# Editing an antibody against a Bacteroidota molybdopterin synthase sulfur carrier subunit

The target is the molybdopterin synthase sulfur carrier subunit from Bacteroidota: MDVILFGISREIVGMKKLTISTAENIQTVGALKQWMKQKYPQIEKLNSLAVAVDSEYADDDQTLVDENEVAIIPPVSGG

The starting antibody Fv, with its heavy chain (HC) and light chain (LC) each numbered sequentially: VH: EVKLVESGGGLVQPGGSLRLSCATSGFTKSFAIEAWVRQPPGKALEWLAFILVVGERSTTDYSASVKGRFTISRDNSQSILYLQMNTLRAEDSATYYCARAEGFSTEEFYWGQGTLVTVSA VL: QVLMTQTPLSLPVSLGDQASISCRSSQSLLDDDGDNDVEWYLQKPGQSPKLLIYKNSQRASGVPDRFSGSGSGTDFTLKISRVEAEDLGVYYCFQDTVTGYTFGGGTKLEIK

This is the structural model for those sequences.
Amino acid sequence: MDVILFGISREIVGMKKLTISTAENIQTVGALKQWMKQKYPQIEKLNSLAVAVDSEYADDDQTLVDENEVAIIPPVSGG
Amino acid sequence: EVKLVESGGGLVQPGGSLRLSCATSGFTKSFAIEAWVRQPPGKALEWLAFILVVGERSTTDYSASVKGRFTISRDNSQSILYLQMNTLRAEDSATYYCARAEGFSTEEFYWGQGTLVTVSA
Amino acid sequence: QVLMTQTPLSLPVSLGDQASISCRSSQSLLDDDGDNDVEWYLQKPGQSPKLLIYKNSQRASGVPDRFSGSGSGTDFTLKISRVEAEDLGVYYCFQDTVTGYTFGGGTKLEIK
Repeated sequence: MDVILFGISREIVGMKKLTISTAENIQTVGALKQWMKQKYPQIEKLNSLAVAVDSEYADDDQTLVDENEVAIIPPVSGG
Repeated sequence: EVKLVESGGGLVQPGGSLRLSCATSGFTKSFAIEAWVRQPPGKALEWLAFILVVGERSTTDYSASVKGRFTISRDNSQSILYLQMNTLRAEDSATYYCARAEGFSTEEFYWGQGTLVTVSA
Repeated sequence: QVLMTQTPLSLPVSLGDQASISCRSSQSLLDDDGDNDVEWYLQKPGQSPKLLIYKNSQRASGVPDRFSGSGSGTDFTLKISRVEAEDLGVYYCFQDTVTGYTFGGGTKLEIK
């Protein structure tokens, strides 16, 4: 699963695009957020971590499939 | 068909300010990934700033050359991108282009035709 | 900050010639997928830049196959197999990495 990164999340992760193995079994937006926080603890410095799926913000319980275009949207600029 | 049109360029004295606008149309995605790039006469292209807008949330980034003096912003309801340029200097004289990507991958940007800014006494 | 150094600055050619333009980055542009994050743009006189090549070797929509990109890591080449009059202008390499966005200094392709 590919996750596109922007702003401070890009600097924290050190990549423009994060490729996550299917072996990680990430099936929801909430699971992705938790995996990100565990792998990259500095992500928790962000007051909120938002995920866009197919150009729209997604709730934590939204299911992820391989065809989705997934992006991490950092907090509003200026922070 | 996609279209980007810059406006607001002109002659300004050093220390002055200008606000550039970029009207965008024909894009099908509900989010926006947009940038400003400039080109001084006879010189290379220089990336200045980008903005990512998804819903009501935005993220910006700036080159070191303009950070603190220039502000990128967007009116999402009108699809107008702005560049507020303060404390202008002679080296800011350039043609300013706006550009917009179609997807999060940002593999292709569509460009406007540019607006000329001249900073001279 | 990644520096992008293009050579030559000016490339005089005859129509029908092969042309090669070099771009060197100050650090590797290889991403985690094994792709090189290099783009090539052409700016024709009086026009805005247009994308030719992305991810080092992928042609943008409508770009003729006489344009090709190659290289890896820090050394990249744009090649034009048979230069046509419409190919004249200034070519820029461009990088988009975690450290920012940088254009090369440009290479002017012109008639001898």

All structures and binding changes here come from computer predictions, not measurements.

## 1. What does HC F104I do?

HC F104I is expected to leave binding about the same, so the parent sequence stays. In CDR-H3, isoleucine keeps phenylalanine's contacts with target I4, F6, E69 and A71 but loses A52 and S55. The aromatic ring appears dispensable.

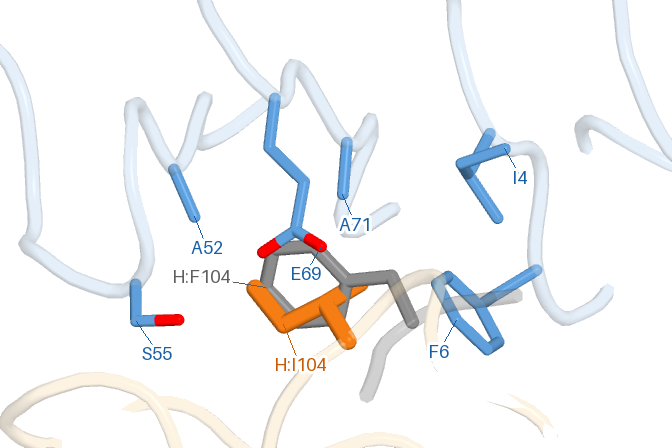
HC F104I near target I4, F6, E69 and A71, with the old side chain gray, the new one orange and target residues blue. Each close-up shows one of several predicted models, with close polar atoms joined by dashes; the text follows the consensus of the predictions, so the two can differ.

## 2. How does HC L52T fare?

This edit is expected to help, and the variant becomes the parent sequence. Both leucine and threonine touch target F6 from CDR-H2, but HC F31 now also reaches target A52, E56 and Y57. The smaller side chain may let neighboring loops settle differently, though some contacts are lost elsewhere.

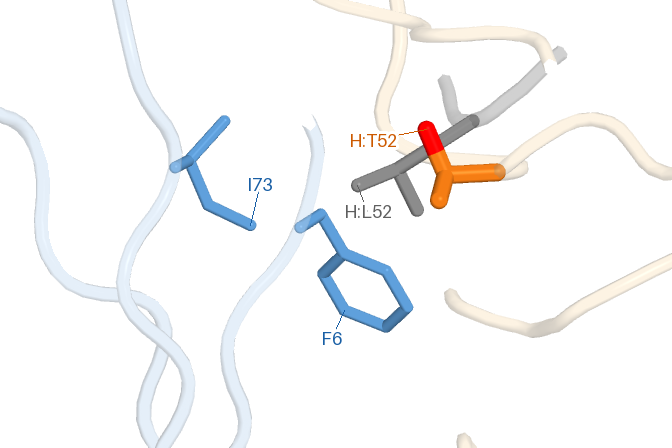
HC L52T beside target F6 and I73.

## 3. What about HC F104I + LC D33S + LC V98I?

The variant is expected to be a stronger binder, and all three edits carry forward. HC I104 trades target F6 and a backbone hydrogen bond to E69 for A52, S55 and V70. In CDR-L1, serine gives up a hydrogen bond to target T19 but removes a negative charge near D2. In CDR-L3, isoleucine reaches target G14, M15 and K16, where valine had no stable contact. No single edit can claim the gain.

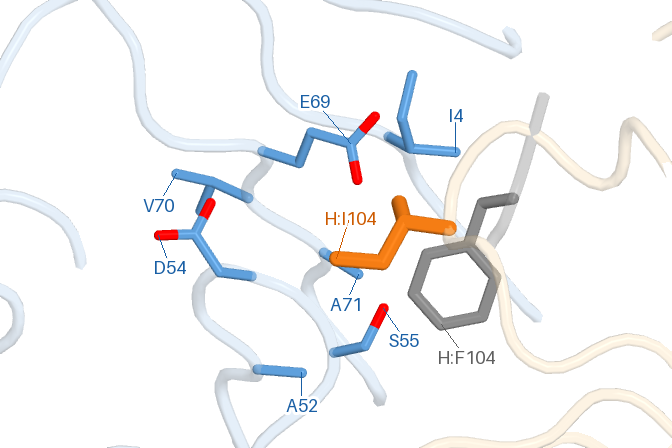
HC F104I among target I4, A52, S55, E69, V70 and A71.

## 4. Where does HC T52I + HC I104Y + LC I98H lead?

The combination is expected to hurt badly and is dropped. HC I52 loses threonine's contact with target I73, HC Y104 loses I4 and V70, and LC H98 leaves the G14–K16 loop. The antibody shifts position, perhaps to accommodate the added bulk.

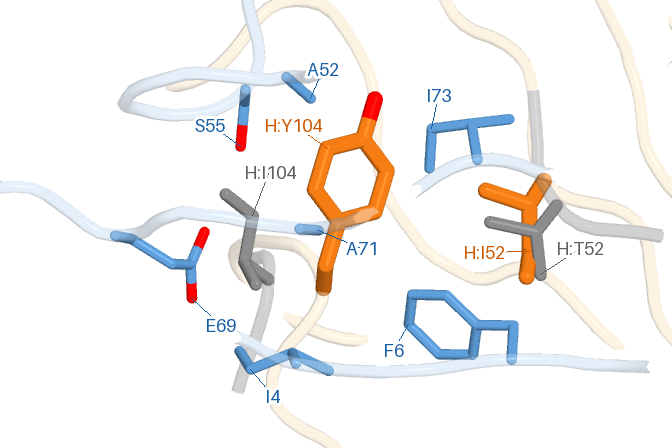
HC I104Y + HC T52I near target I4, F6, A71 and I73.

## 5. What comes of HC E107Y?

HC E107Y is expected to help and joins the parent sequence. Neither residue at this CDR-H3 position touches the target consistently, so contacts do not explain the gain.

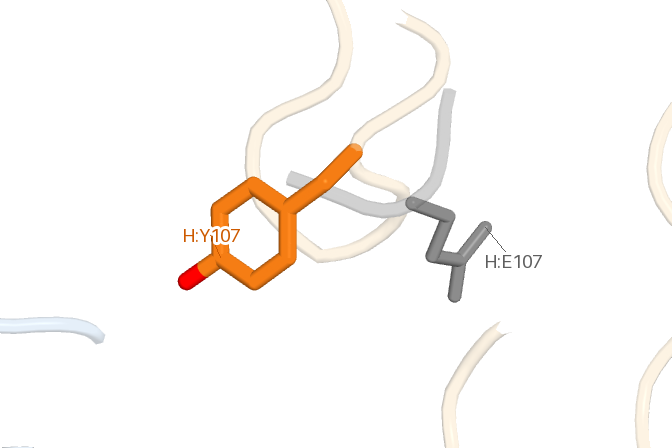
HC E107Y, with no target residue close enough to draw.

## 6. How does HC T52V + HC E102D + LC Y101K compare?

This variant is expected to be a weaker binder and is set aside. Valine still touches target F6, but HC D102 in CDR-H3 loses a backbone hydrogen bond to target S55. In CDR-L3, lysine replaces a hydrogen bond to target R10 with a nearby like charge. Any of the three could contribute.

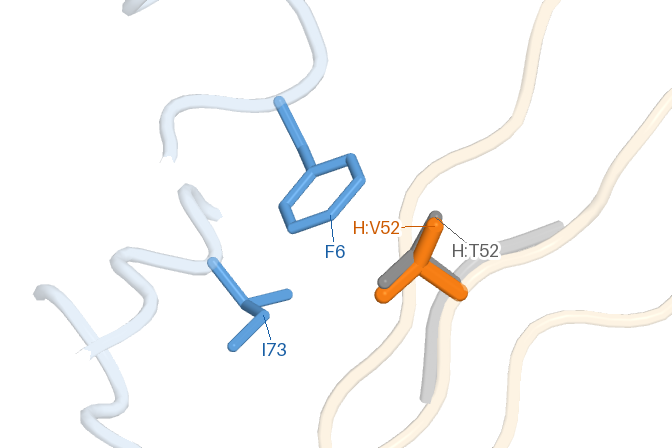
HC T52V beside target F6 and I73.

## 7. What happens with HC S30W?

HC S30W is expected to weaken binding sharply, so serine stays. In CDR-H1, serine hydrogen-bonds to target E56 and the backbone of Y57. Tryptophan lies against both and gains a backbone bond to S55, but loses the original bonds, while HC V54 loses target A52 and Y57. The ring probably crowds a site suited to a small polar group.

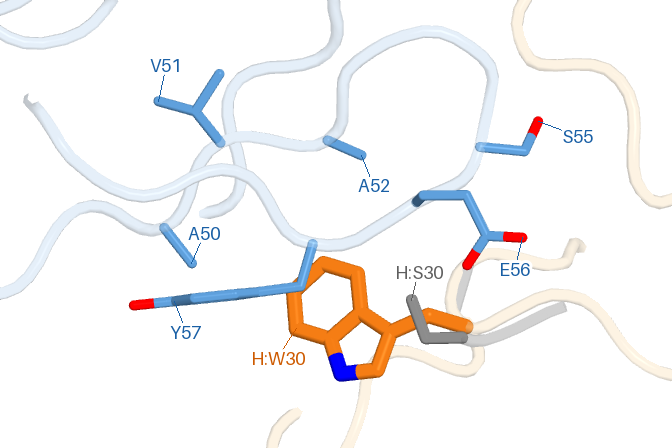
HC S30W beside target A52, S55, E56 and Y57.

## 8. What does HC V54T + LC D32V + LC D37E change?

Together these edits are expected to hurt considerably, and none is kept. In CDR-H2, valine rests on target A52, Y57 and I73, whereas threonine only grazes I73. In CDR-L1, LC V32 makes faint contacts and LC E37 adds a salt bridge to target K17 alongside K16. Lost hydrophobic packing is a plausible cause, though it is not isolated.

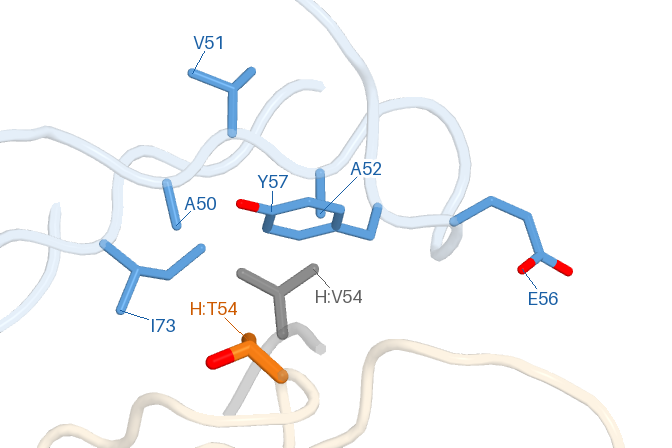
HC V54T near target A52, Y57 and I73.

## 9. And HC K29S + HC T52V + HC V54A?

The result is expected to be a weaker binder than the parent sequence, which stays. In CDR-H1, serine loses lysine's salt bridge to target E56. HC V52 still meets target F6, but HC A54 keeps only I73 of valine's partners. Both shortened side chains may cost something.

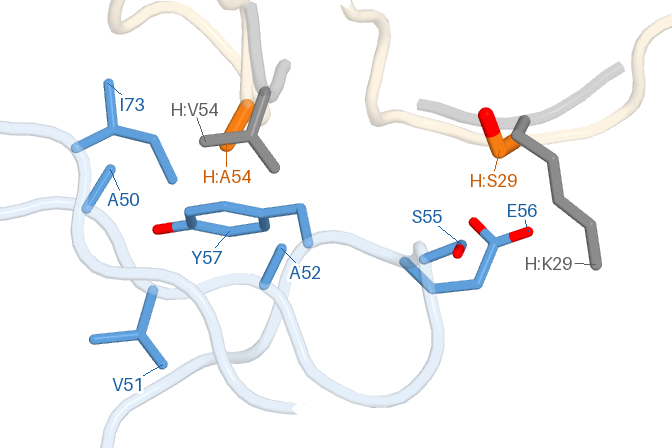
HC V54A + HC K29S near target A52, E56, Y57 and I73.

## 10. What is the effect of LC Y101R?

Little change in binding is expected, and the edit is not kept. Arginine loses tyrosine's hydrogen bond to target R10 and puts a positive charge beside it. That bond seems to matter little, which casts doubt on LC Y101K as the cause of variant 6's decline.

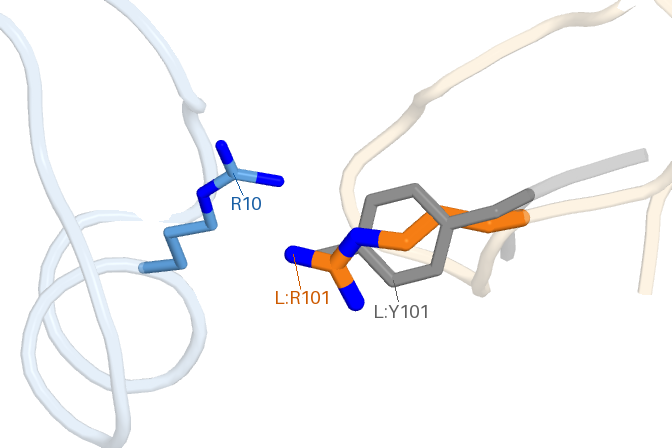
LC Y101R beside target R10.

## 11. How about HC S58L + HC S105R + LC D31W?

This set is expected to hurt and is discarded. HC L58 in CDR-H2 only brushes target V76, while HC R105 in CDR-H3 presses on E69, which serine merely skimmed. In CDR-L1, tryptophan trades a salt bridge with target K17 for packing on D2, I4 and K17. Light-chain salt bridges to target R10 and K16 also disappear, so the new contacts may not repay the losses.

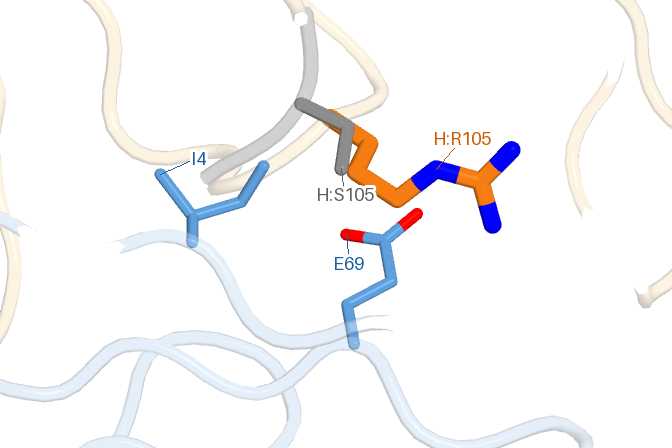
HC S105R near target I4 and E69.

## 12. What follows from HC F50L + LC S33G + LC D96K?

Binding is expected to hold roughly steady, and the parent sequence remains. HC L50 gives up a faint CDR-H2 contact with target F6, and LC G33 only skims K17. The CDR-L3 charge reversal removes salt bridges to target R10 and K16 but preserves a backbone hydrogen bond to K16. Those bridges appear dispensable here, perhaps offset by a new hydrogen bond from LC T99 to target R10.

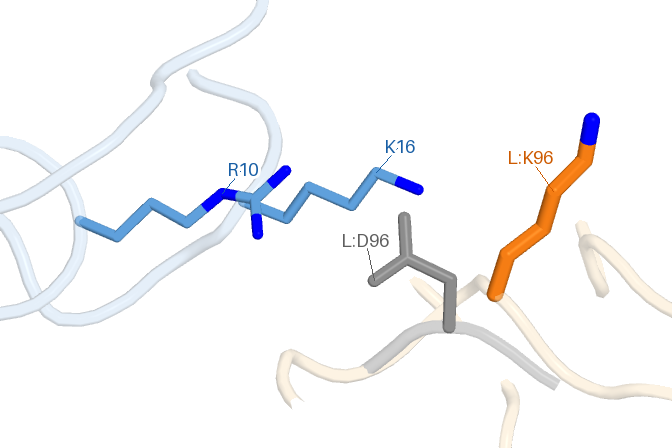
LC D96K beside target R10 and K16.

## 13. How does HC S30E + HC I104Y + LC D32Y turn out?

The variant is expected to be a much weaker binder and goes no further. HC E30 loses serine's hydrogen bonds to target E56 and Y57, and may be repelled by the acidic E56. HC Y104 again loses target I4 and V70, while LC Y32 gains firmer contact with M15. Both heavy-chain edits are suspects.

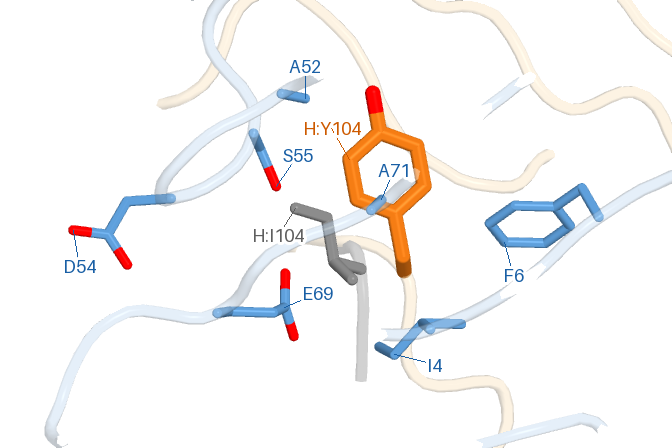
HC I104Y among target I4, F6, A52, E69 and A71.

## 14. What does HC S105Y bring?

This edit alone is expected to hurt severely, so it is dropped. Tyrosine leans on target E69, where serine only brushed I4 and E69. Meanwhile HC K29 loses its salt bridge to target E56, and HC I104 loses A52. Bulk here may displace more useful contacts.

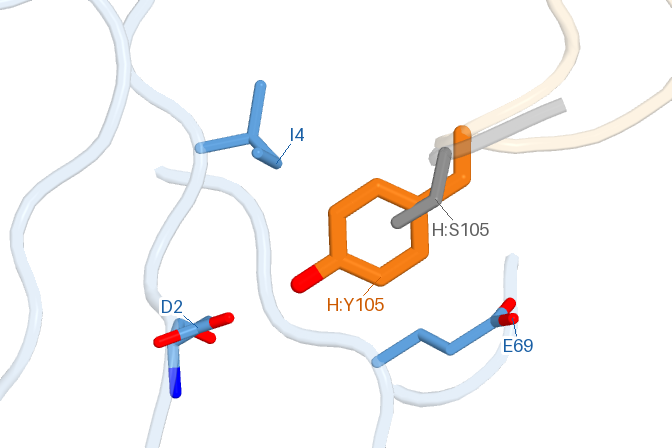
HC S105Y near target D2, I4 and E69.

## 15. What happens with HC S30H?

A much weaker binder is expected, and serine remains. Histidine still hydrogen-bonds to target E56 but loses the bond to Y57's backbone. HC K29 loses its salt bridge, and HC F31 loses target F6 and A52. With the tryptophan and glutamate variants, this suggests that small size matters as well as polarity.

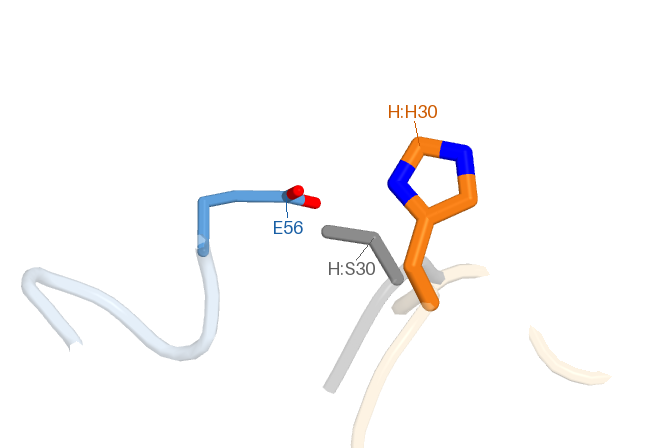
HC S30H beside target E56, with the old binder laid onto the new pose.

## 16. Where does HC S58W leave things?

HC S58W is expected to make little difference and is not adopted. Like serine, tryptophan only grazes target I73, P74 and V76, adding a light touch on G79. This position seems to have room for bulk without benefiting from it.

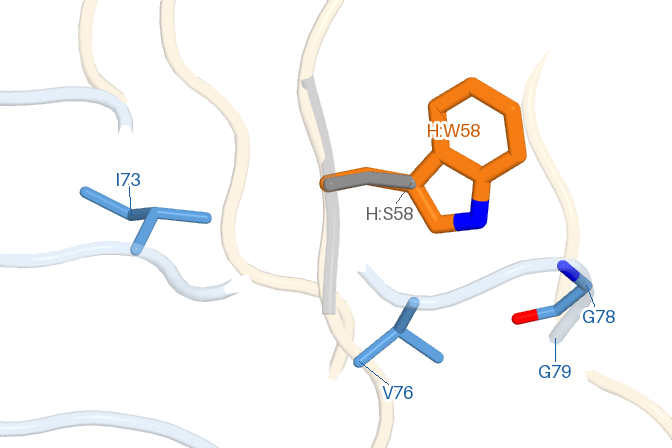
HC S58W near target I73, V76, G78 and G79.

## 17. How does LC S33Y perform?

The variant is expected to bind about as well as the parent sequence, which stays. Tyrosine extends serine's contact with target K17 to M15, L18 and T19, and hydrogen-bonds to T19's backbone. The extra contacts bring no clear gain, possibly because HC R57 in CDR-H2 loses target I73.

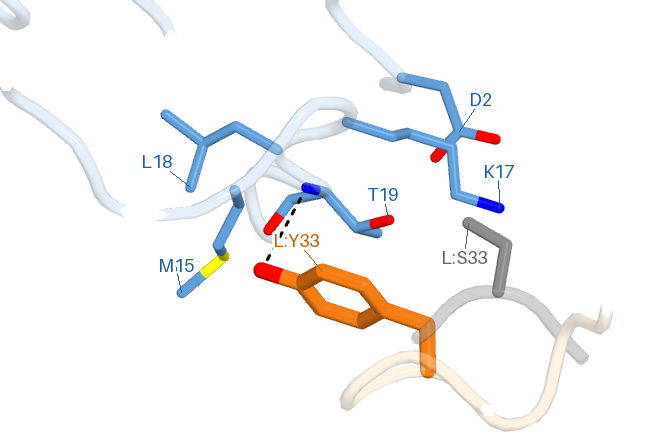
LC S33Y along target M15, K17, L18 and T19.

## 18. What about HC F31S + HC S105G + LC D31K?

These edits are expected to hurt greatly and are rejected. The model cannot place this variant reliably, so its contacts are unknown. The edits remove a CDR-H1 ring that touches target F6, A52, S55, A71 and I73, may loosen CDR-H3, and reverse a charge paired with target K17. Their shares of the loss cannot be separated.

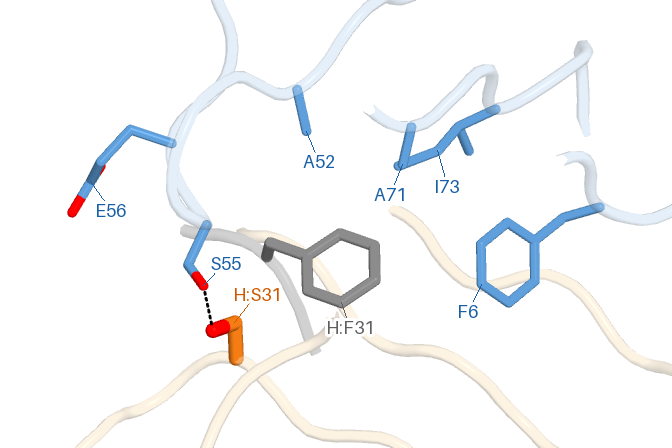
HC F31S near target F6, A52, S55, A71 and I73.

## What does this target want from a binder?

The best design is variant 5, carrying HC L52T + HC F104I + HC E107Y + LC D33S + LC V98I. It is expected to be a much stronger binder than the start, with moderate confidence in the modelled interface.

Its sequence is: VH: EVKLVESGGGLVQPGGSLRLSCATSGFTKSFAIEAWVRQPPGKALEWLAFITVVGERSTTDYSASVKGRFTISRDNSQSILYLQMNTLRAEDSATYYCARAEGISTYEFYWGQGTLVTVSA VL: QVLMTQTPLSLPVSLGDQASISCRSSQSLLDDSGDNDVEWYLQKPGQSPKLLIYKNSQRASGVPDRFSGSGSGTDFTLKISRVEAEDLGVYYCFQDTITGYTFGGGTKLEIK

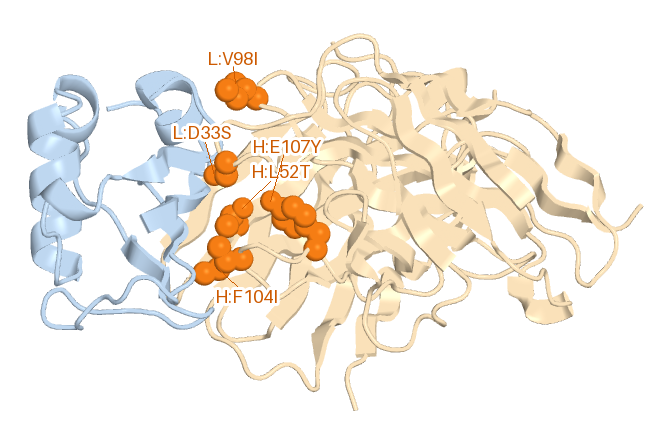
The final complex, with the target pale blue, the binder pale orange and side chains that differ from the start as orange spheres.

The predictions favor hydrophobic side chains over the target's strands and neighboring F6. HC F31, V54 and I104 together cover target I4, F6, A52, Y57, A71 and I73, though phenylalanine also serves at HC 104. Beside them, the predictions favor a small hydrogen-bonding serine at HC 30 for target E56 and Y57, with HC K29 pairing with E56. Threonine is preferred at HC 52, serine at HC 105 and, for unclear reasons, tyrosine at HC 107.

On the light chain, the best design sets aspartates against target R10, K16 and K17, and LC I98 against the G14–K16 loop. This side looks more forgiving, since changes at LC 33, 96 and 101 can leave predicted binding intact.

The clearest things to avoid are large side chains at HC 30 and HC 105. Tyrosine at HC 104, smaller or polar residues at HC 54, and loss of the HC F31 ring also look unfavorable, though each appears only alongside other edits.